Reading side chain swaps in a minibinder for a metallo-beta-lactamase domain

The starting design is a 68-residue minibinder with three helices, and it has no reliably predicted way of sitting on its target. That target is a metallo-beta-lactamase domain-containing protein from Pseudomonadota, and the chain used here may be just one domain of it.

Target sequence: MLAYIPDDKIVYTGDILFNGGHPIVWAGPVDNWINACDLMLGWDVDVVVPGHGPITDKSGVRALKHYLEYVKAEARKRYDEGMTLEQAVDDISLKEFNSWTDAERIYVTVNNLYQEFSGDTSPPDSVKLFGLMARYEERQKMLHGGCGPNCGHSHH

Starting design: SYYEEIERTARMMLKFADEHMRQVPMPRGEKFIEELKEFKRLSRDPELKRLIQIYIDIFEKELREANQ

In silico complex, binder last:
Amino acid sequence: MLAYIPDDKIVYTGDILFNGGHPIVWAGPVDNWINACDLMLGWDVDVVVPGHGPITDKSGVRALKHYLEYVKAEARKRYDEGMTLEQAVDDISLKEFNSWTDAERIYVTVNNLYQEFSGDTSPPDSVKLFGLMARYEERQKMLHGGCGPNCGHSHH
Amino acid sequence: SYYEEIERTARMMLKFADEHMRQVPMPRGEKFIEELKEFKRLSRDPELKRLIQIYIDIFEKELREANQ
């Protein structure tokens, strides 16, 4: 839920914005998050207070919007090609978002997109998704010497 | 190995559980708590078992309060 304070030119985003980290979209249309970004970008706002991470401004909102649009498009392409969830996540380039924390969360967001594309309204298999995220994180640690991909003190 | 996969999965669940207390939405309830209990039982790492139990206690309390 957004809390916009026009007199102070501040918006509080709650769980919509994770500044400096990958979002995690367990359920619901990803377009709802994109629309929330557009709403905030249309307001007269100087300060954006995220649900997690440092205080930011509209640049943080633009980055979130870009990420969600990018991941949705890349997931749609691979879904239409018949790739599985695991194949799709392995194939999607993180690009500049590789600098964000918690990249493993993309498994959950792409799973949600795959469910949306197929009309699957069943609850996500969260234990399976946590296992996939853990395997992804372990693979990233091996590539980056025990830090995640956004570790500022990476020693690879 | 099988035990390493279980412990990695449990650590990922605990990482998410810690962020949940900071407003990260996700489906949780009896099934999530039961999986934590199973991972606790299967883990061979005593410190991980202790950490899992802390979160089990937190989520059981939250579930009881939500079902009041």

All structures and binding outcomes here are computer predictions, and none is measured. Each design is built on, and compared with, the best one so far, called the baseline. Swaps always refer to binder residues.

Design 1. What happens with M13->S/Q23->N, both in the first helix?

Result: A predicted loss. Serine replaces a long hydrophobic side chain with a small polar one, while asparagine keeps glutamine's amide but shortens its reach. Neither version has a dependable placement, so the loss cannot be traced to a contact.

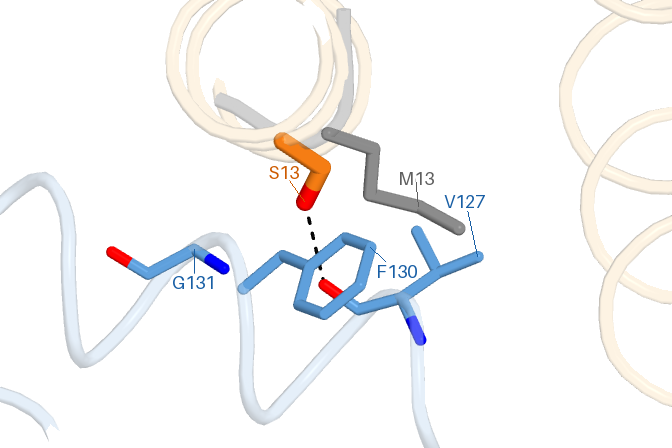
M13->S near target V127, F130 and G131, with the old binder overlaid on the new pose, the old side chain gray, the new one orange and target residues blue. Throughout, dashed lines are the polar contacts of just the one model drawn; only those that persist from model to model count as bonds in the text.

Design 2. How does the binder fare with F16->K/P25->N?

Result: Predicted binding is about level, and the baseline stays. A first-helix aromatic ring gives way to a positive charge, and the following loop loses a rigid proline, but the binder's position remains uncertain.

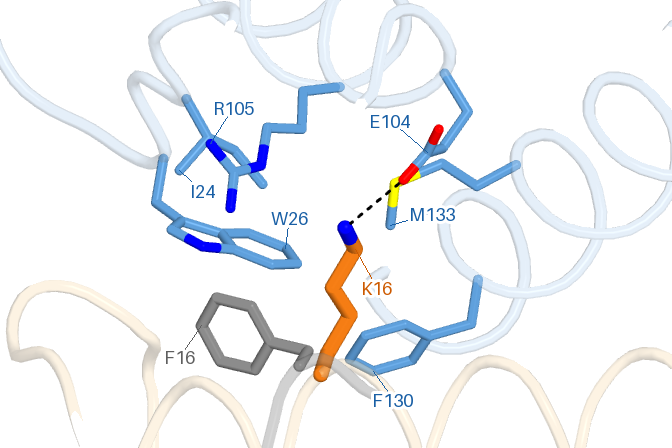
F16->K among target I24, W26, E104, R105, F130 and M133.

Design 3. What follows from M12->G/E35->Q?

Result: The pair brings a predicted loss. Glycine removes a hydrophobic side chain from the first helix, and glutamine removes a charge from the second. Glycine tends to destabilize helices, which may contribute, though there are no reliable contacts to consult.

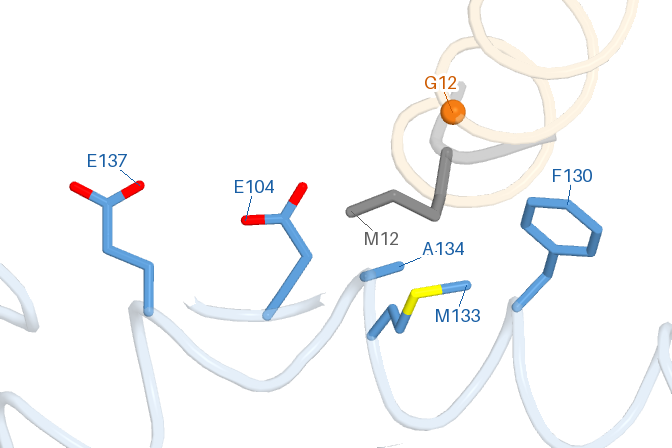
M12->G beside target E104, F130, M133, A134 and E137.

Design 4. What do the first-helix swaps R8->K/K15->E do?

Result: They give a predicted loss. Binder position 8 stays positive while position 15 turns negative. The charge reversal is the bigger chemical change, but with no settled pose and both swaps made together, the cause stays open.

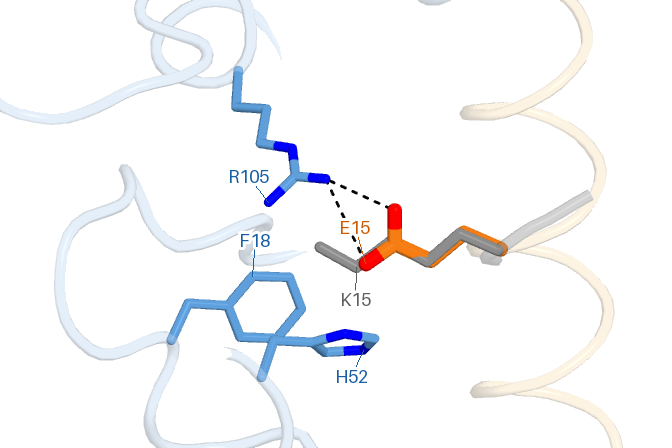
K15->E near target F18, H52 and R105, with the old binder overlaid on the new pose.

Design 5. How does K15->R/Q23->I, in the same helix, compare?

Result: There is essentially no predicted change. This design does have a definite pose, in which binder R15 forms salt bridges with target D102, E104 and E137, and binder I23 rests against target D15 and G51. A positive side chain suits that acidic cluster, yet plausible contacts alone do not make a better design, and neither swap is kept.

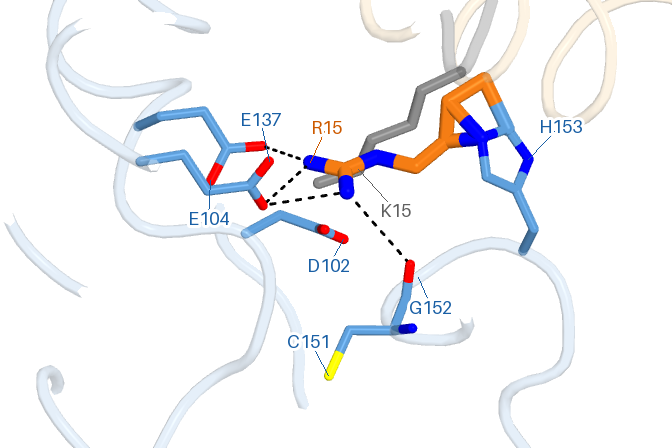
K15->R with target D102, E104, E137, C151, G152 and H153.

Design 6. What comes of E35->A/F39->N in the second helix?

Result: A loss is predicted. Both side chains shrink, one giving up a charge and the other an aromatic ring. That could remove useful packing surface, but neither version is placed firmly enough to tell.

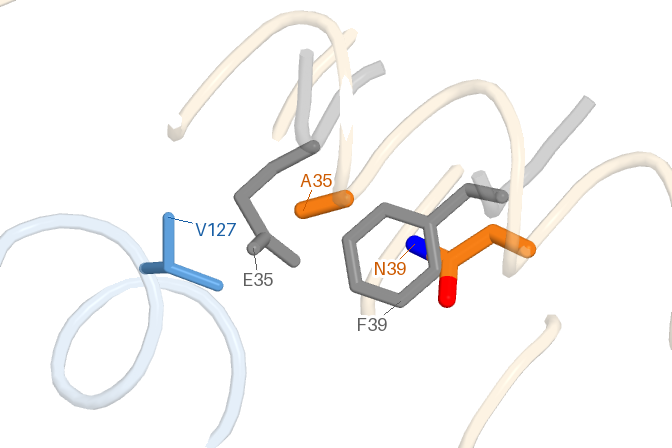
E35->A/F39->N beside target V127.

Design 7. What is the effect of M13->F/K15->L?

Result: This is a predicted loss. The first helix takes on a bulky ring in place of flexible methionine and trades a positive charge for a hydrophobic group. The greasier helix still has no clear position on the target.

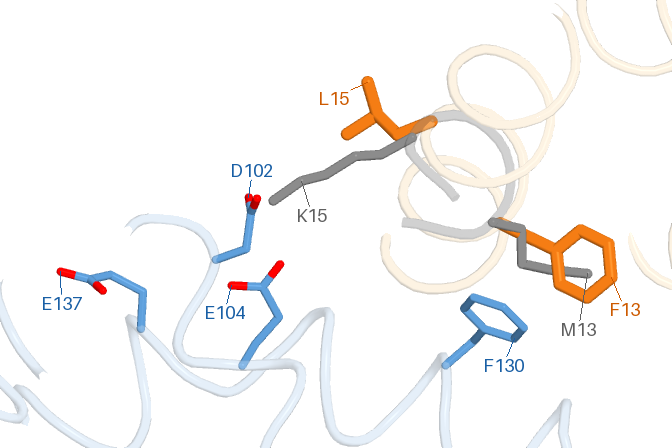
M13->F/K15->L with target D102, E104, F130 and E137.

Design 8. Where does M12->I/K15->M lead?

Result: To a predicted loss, with the pose unresolved. Isoleucine branches close to the backbone, and methionine has roughly lysine's length without its charge. Each design so far that removes the positive charge at binder position 15 fares worse, while the arginine design holds level. This suggests the charge matters, although a second swap is always present.

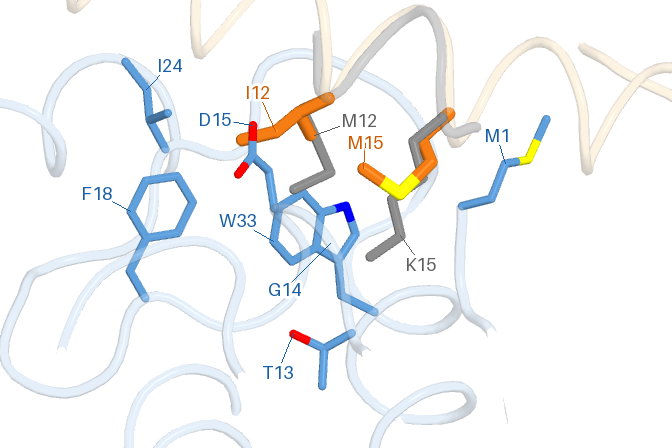
M12->I/K15->M near target D15, F18, I24 and W33, with the old binder overlaid on the new pose.

Design 9. What about E5->D/M13->L in the first helix?

Result: The prediction is a loss. Aspartate keeps the negative charge and leucine stays hydrophobic, so side chain length or shape may matter. No trustworthy contacts are available to test that idea.

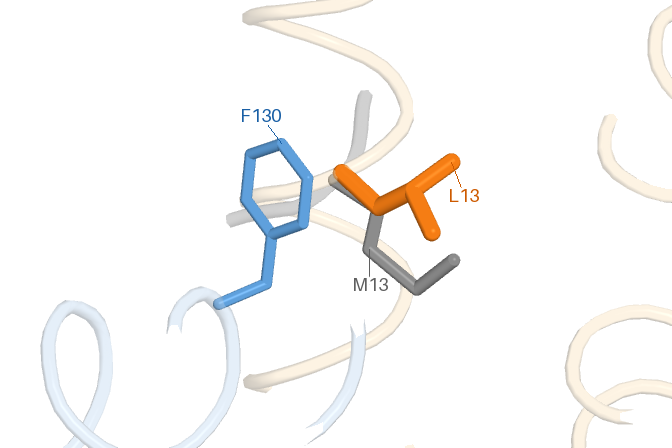
M13->L beside target F130.

Design 10. How does the binder respond to P27->E/E35->R?

Result: Predicted binding holds about steady. The second helix exchanges a proline for an acid and reverses a charge further along. Placement stays uncertain, and the swaps are dropped.

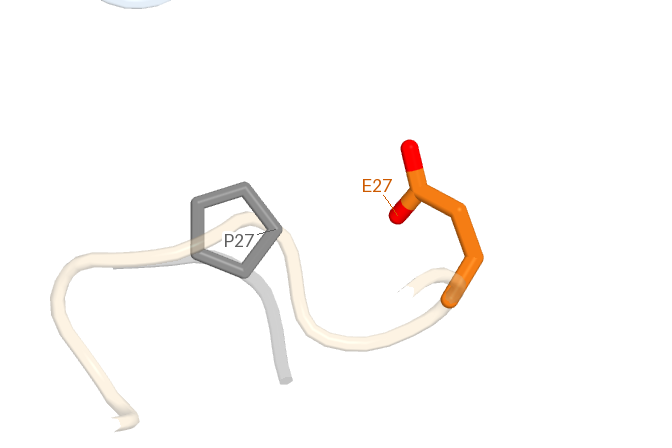
P27->E, with the old binder overlaid on the new pose and no target residue near enough to draw.

Design 11. What does M12->R/F16->D bring?

Result: It brings a predicted loss. Two hydrophobic residues about a helical turn apart become charged. Charges are costly to bury without partners, a possible explanation that the unresolved pose cannot confirm.

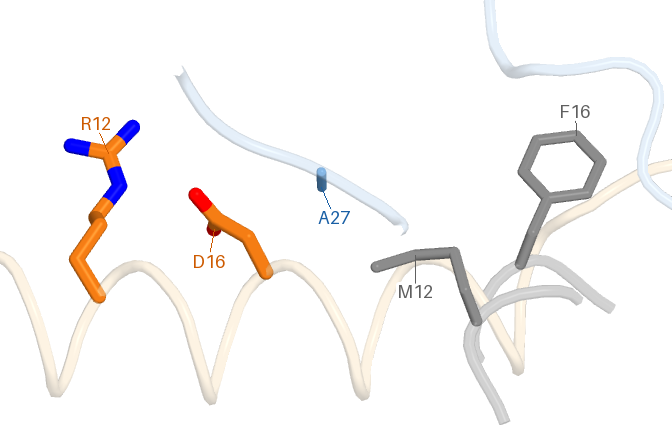
M12->R/F16->D near target A27, with the old binder overlaid on the new pose.

Design 12. How does F16->A/R22->D turn out?

Result: As a predicted loss, so the starting design remains the baseline. In the first helix, a large aromatic side chain shrinks to a methyl group and a positive charge turns negative. Neither swap can be singled out, and there is no reliable pose to help.

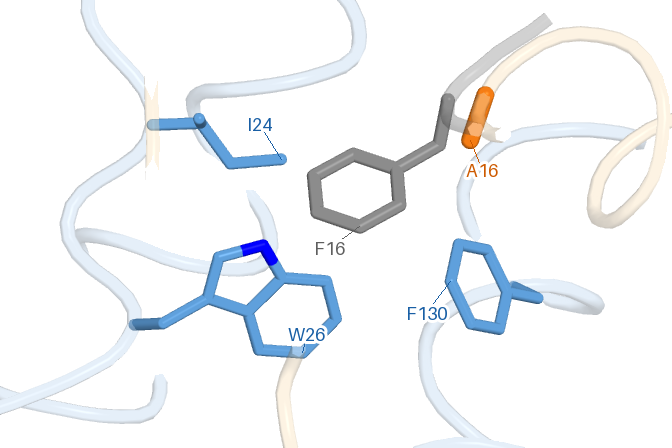
F16->A with target I24, W26 and F130.

Design 13. What happens with H20->Y/F59->H, in the first and third helices?

Result: A large predicted gain, and this becomes the baseline. The binder now has a defined pose, with its Y20 lying against target W26, S126 and F130 and hydrogen bonding to S126. Tyrosine suits such a site, offering a ring to the aromatic neighbours and a hydroxyl for polar bonding. Binder H59 makes no lasting contact with the target. Y20 is therefore the likelier contributor, although the swaps are not tested separately.

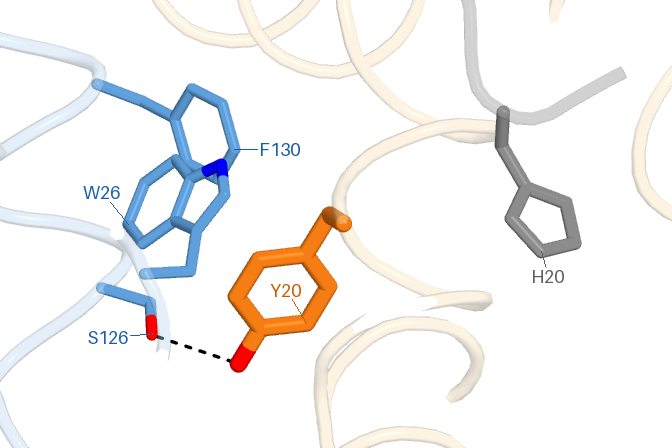
H20->Y with target W26, S126 and F130, the old binder overlaid on the new pose.

Design 14. On this baseline, what does T9->N/Y20->L do?

Result: It causes a large predicted loss and is discarded. In the first helix, binder T9 touches target F130 and G131, whereas N9 touches only F130. Binder L20 still meets target W26 and F130 but loses both the packing and the hydrogen bond with S126. A new contact between binder F16 and target I24 does not compensate. Hydrophobic bulk alone may be insufficient at position 20, though the swap at position 9 could share the blame.

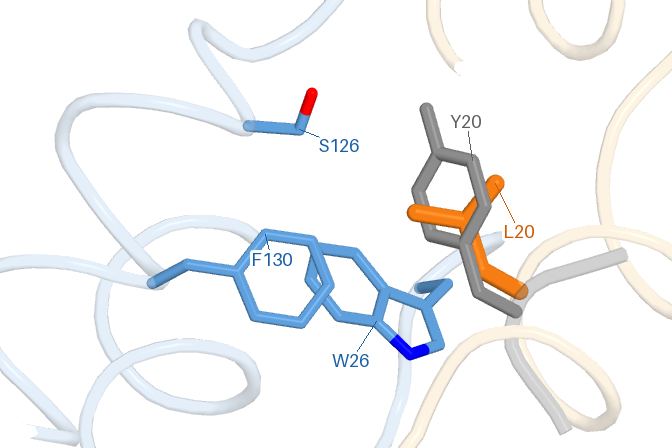
Y20->L beside target W26, S126 and F130.

Design 15. What follows from F16->N/A17->S, at adjacent positions in the first helix?

Result: The predicted gain is large, and both swaps join the baseline. Binder F16 lies against target D102, E104, R105, F130 and M133, a partly charged setting for a nonpolar ring. N16 keeps the F130 contact, reaches target I24 and hydrogen bonds to target R105. Binder S17 has no persistent target contact.

A small neutral amide plausibly fits this mixed surface better. Polarity or small size alone may not be enough, since designs with lysine, aspartate or alanine here show no predicted gain. Those designs carry other swaps and lack Y20, however, so the comparison is loose.

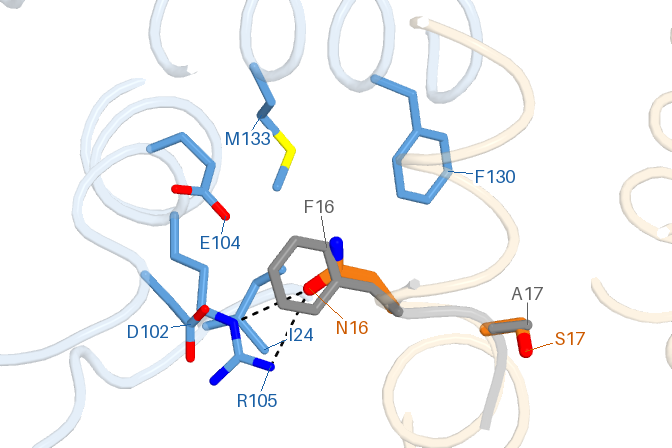
F16->N/A17->S among target I24, D102, E104, R105, F130 and M133.

Design 16. How does P27->A/Y55->K, in the second and third helices, compare?

Result: It gives a predicted gain, and both swaps are kept. Neither position engages the target consistently, before or after, so direct contacts do not explain the outcome. Next door, binder R28 gains a contact with target P124. Replacing proline may let the second helix adjust, but that is an inference, and K55 may also contribute.

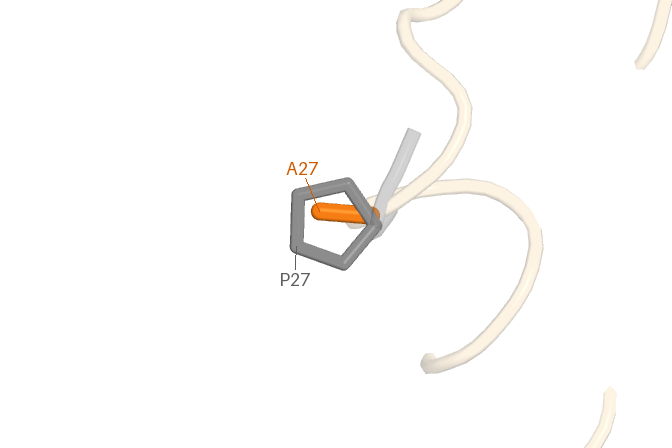
P27->A, with no target residue close enough to show.

The best design overall is design 16, which carries F16->N/A17->S/H20->Y/P27->A/Y55->K/F59->H. It shows a large predicted gain over the start, and its interface is modelled with confidence.

Final design: SYYEEIERTARMMLKNSDEYMRQVPMARGEKFIEELKEFKRLSRDPELKRLIQIKIDIHEKELREANQ

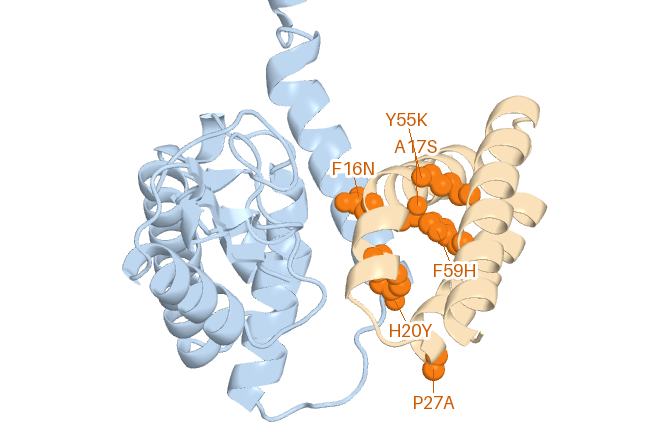
The whole final complex, with the target pale blue, the binder pale orange and side chains that differ from the start shown as orange spheres.

What the predictions favor for this target is a first helix that surrounds target F130, with polar partners for the residues nearby. The strongest leads, both from paired swaps, are tyrosine at binder position 20, against target W26, S126 and F130, and a small neutral amide at position 16, bonded to target R105. Binder T9, M12 and M13 also cover F130, with M12 extending over target E104, M133, A134 and E137. Flexible hydrophobic methionine appears to suit positions 12 and 13. From the second helix, binder F32 adds a ring against target F130, binder E35 and F39 meet target V127, and binder R28 meets target P124.

Around this core, the predictions favor a positive side chain at binder position 15, facing target D102, E104 and E137. Further salt bridges join binder E5 to target R135 and binder R22 to target D15, while binder R8 rests on target E138. The amide of binder Q23 hydrogen bonds to the target backbone at I24, W26 and A27. Binder E19 hydrogen bonds to target H52 but sits near the like charge of target D15, a possible cost that no design tests.

The changes to avoid, judging from paired swaps with predicted losses, are removing the positive charge at binder position 15, replacing either methionine at 12 or 13, shrinking E35 and F39 together, and giving up Y20 and T9 for side chains that no longer reach target S126 and G131.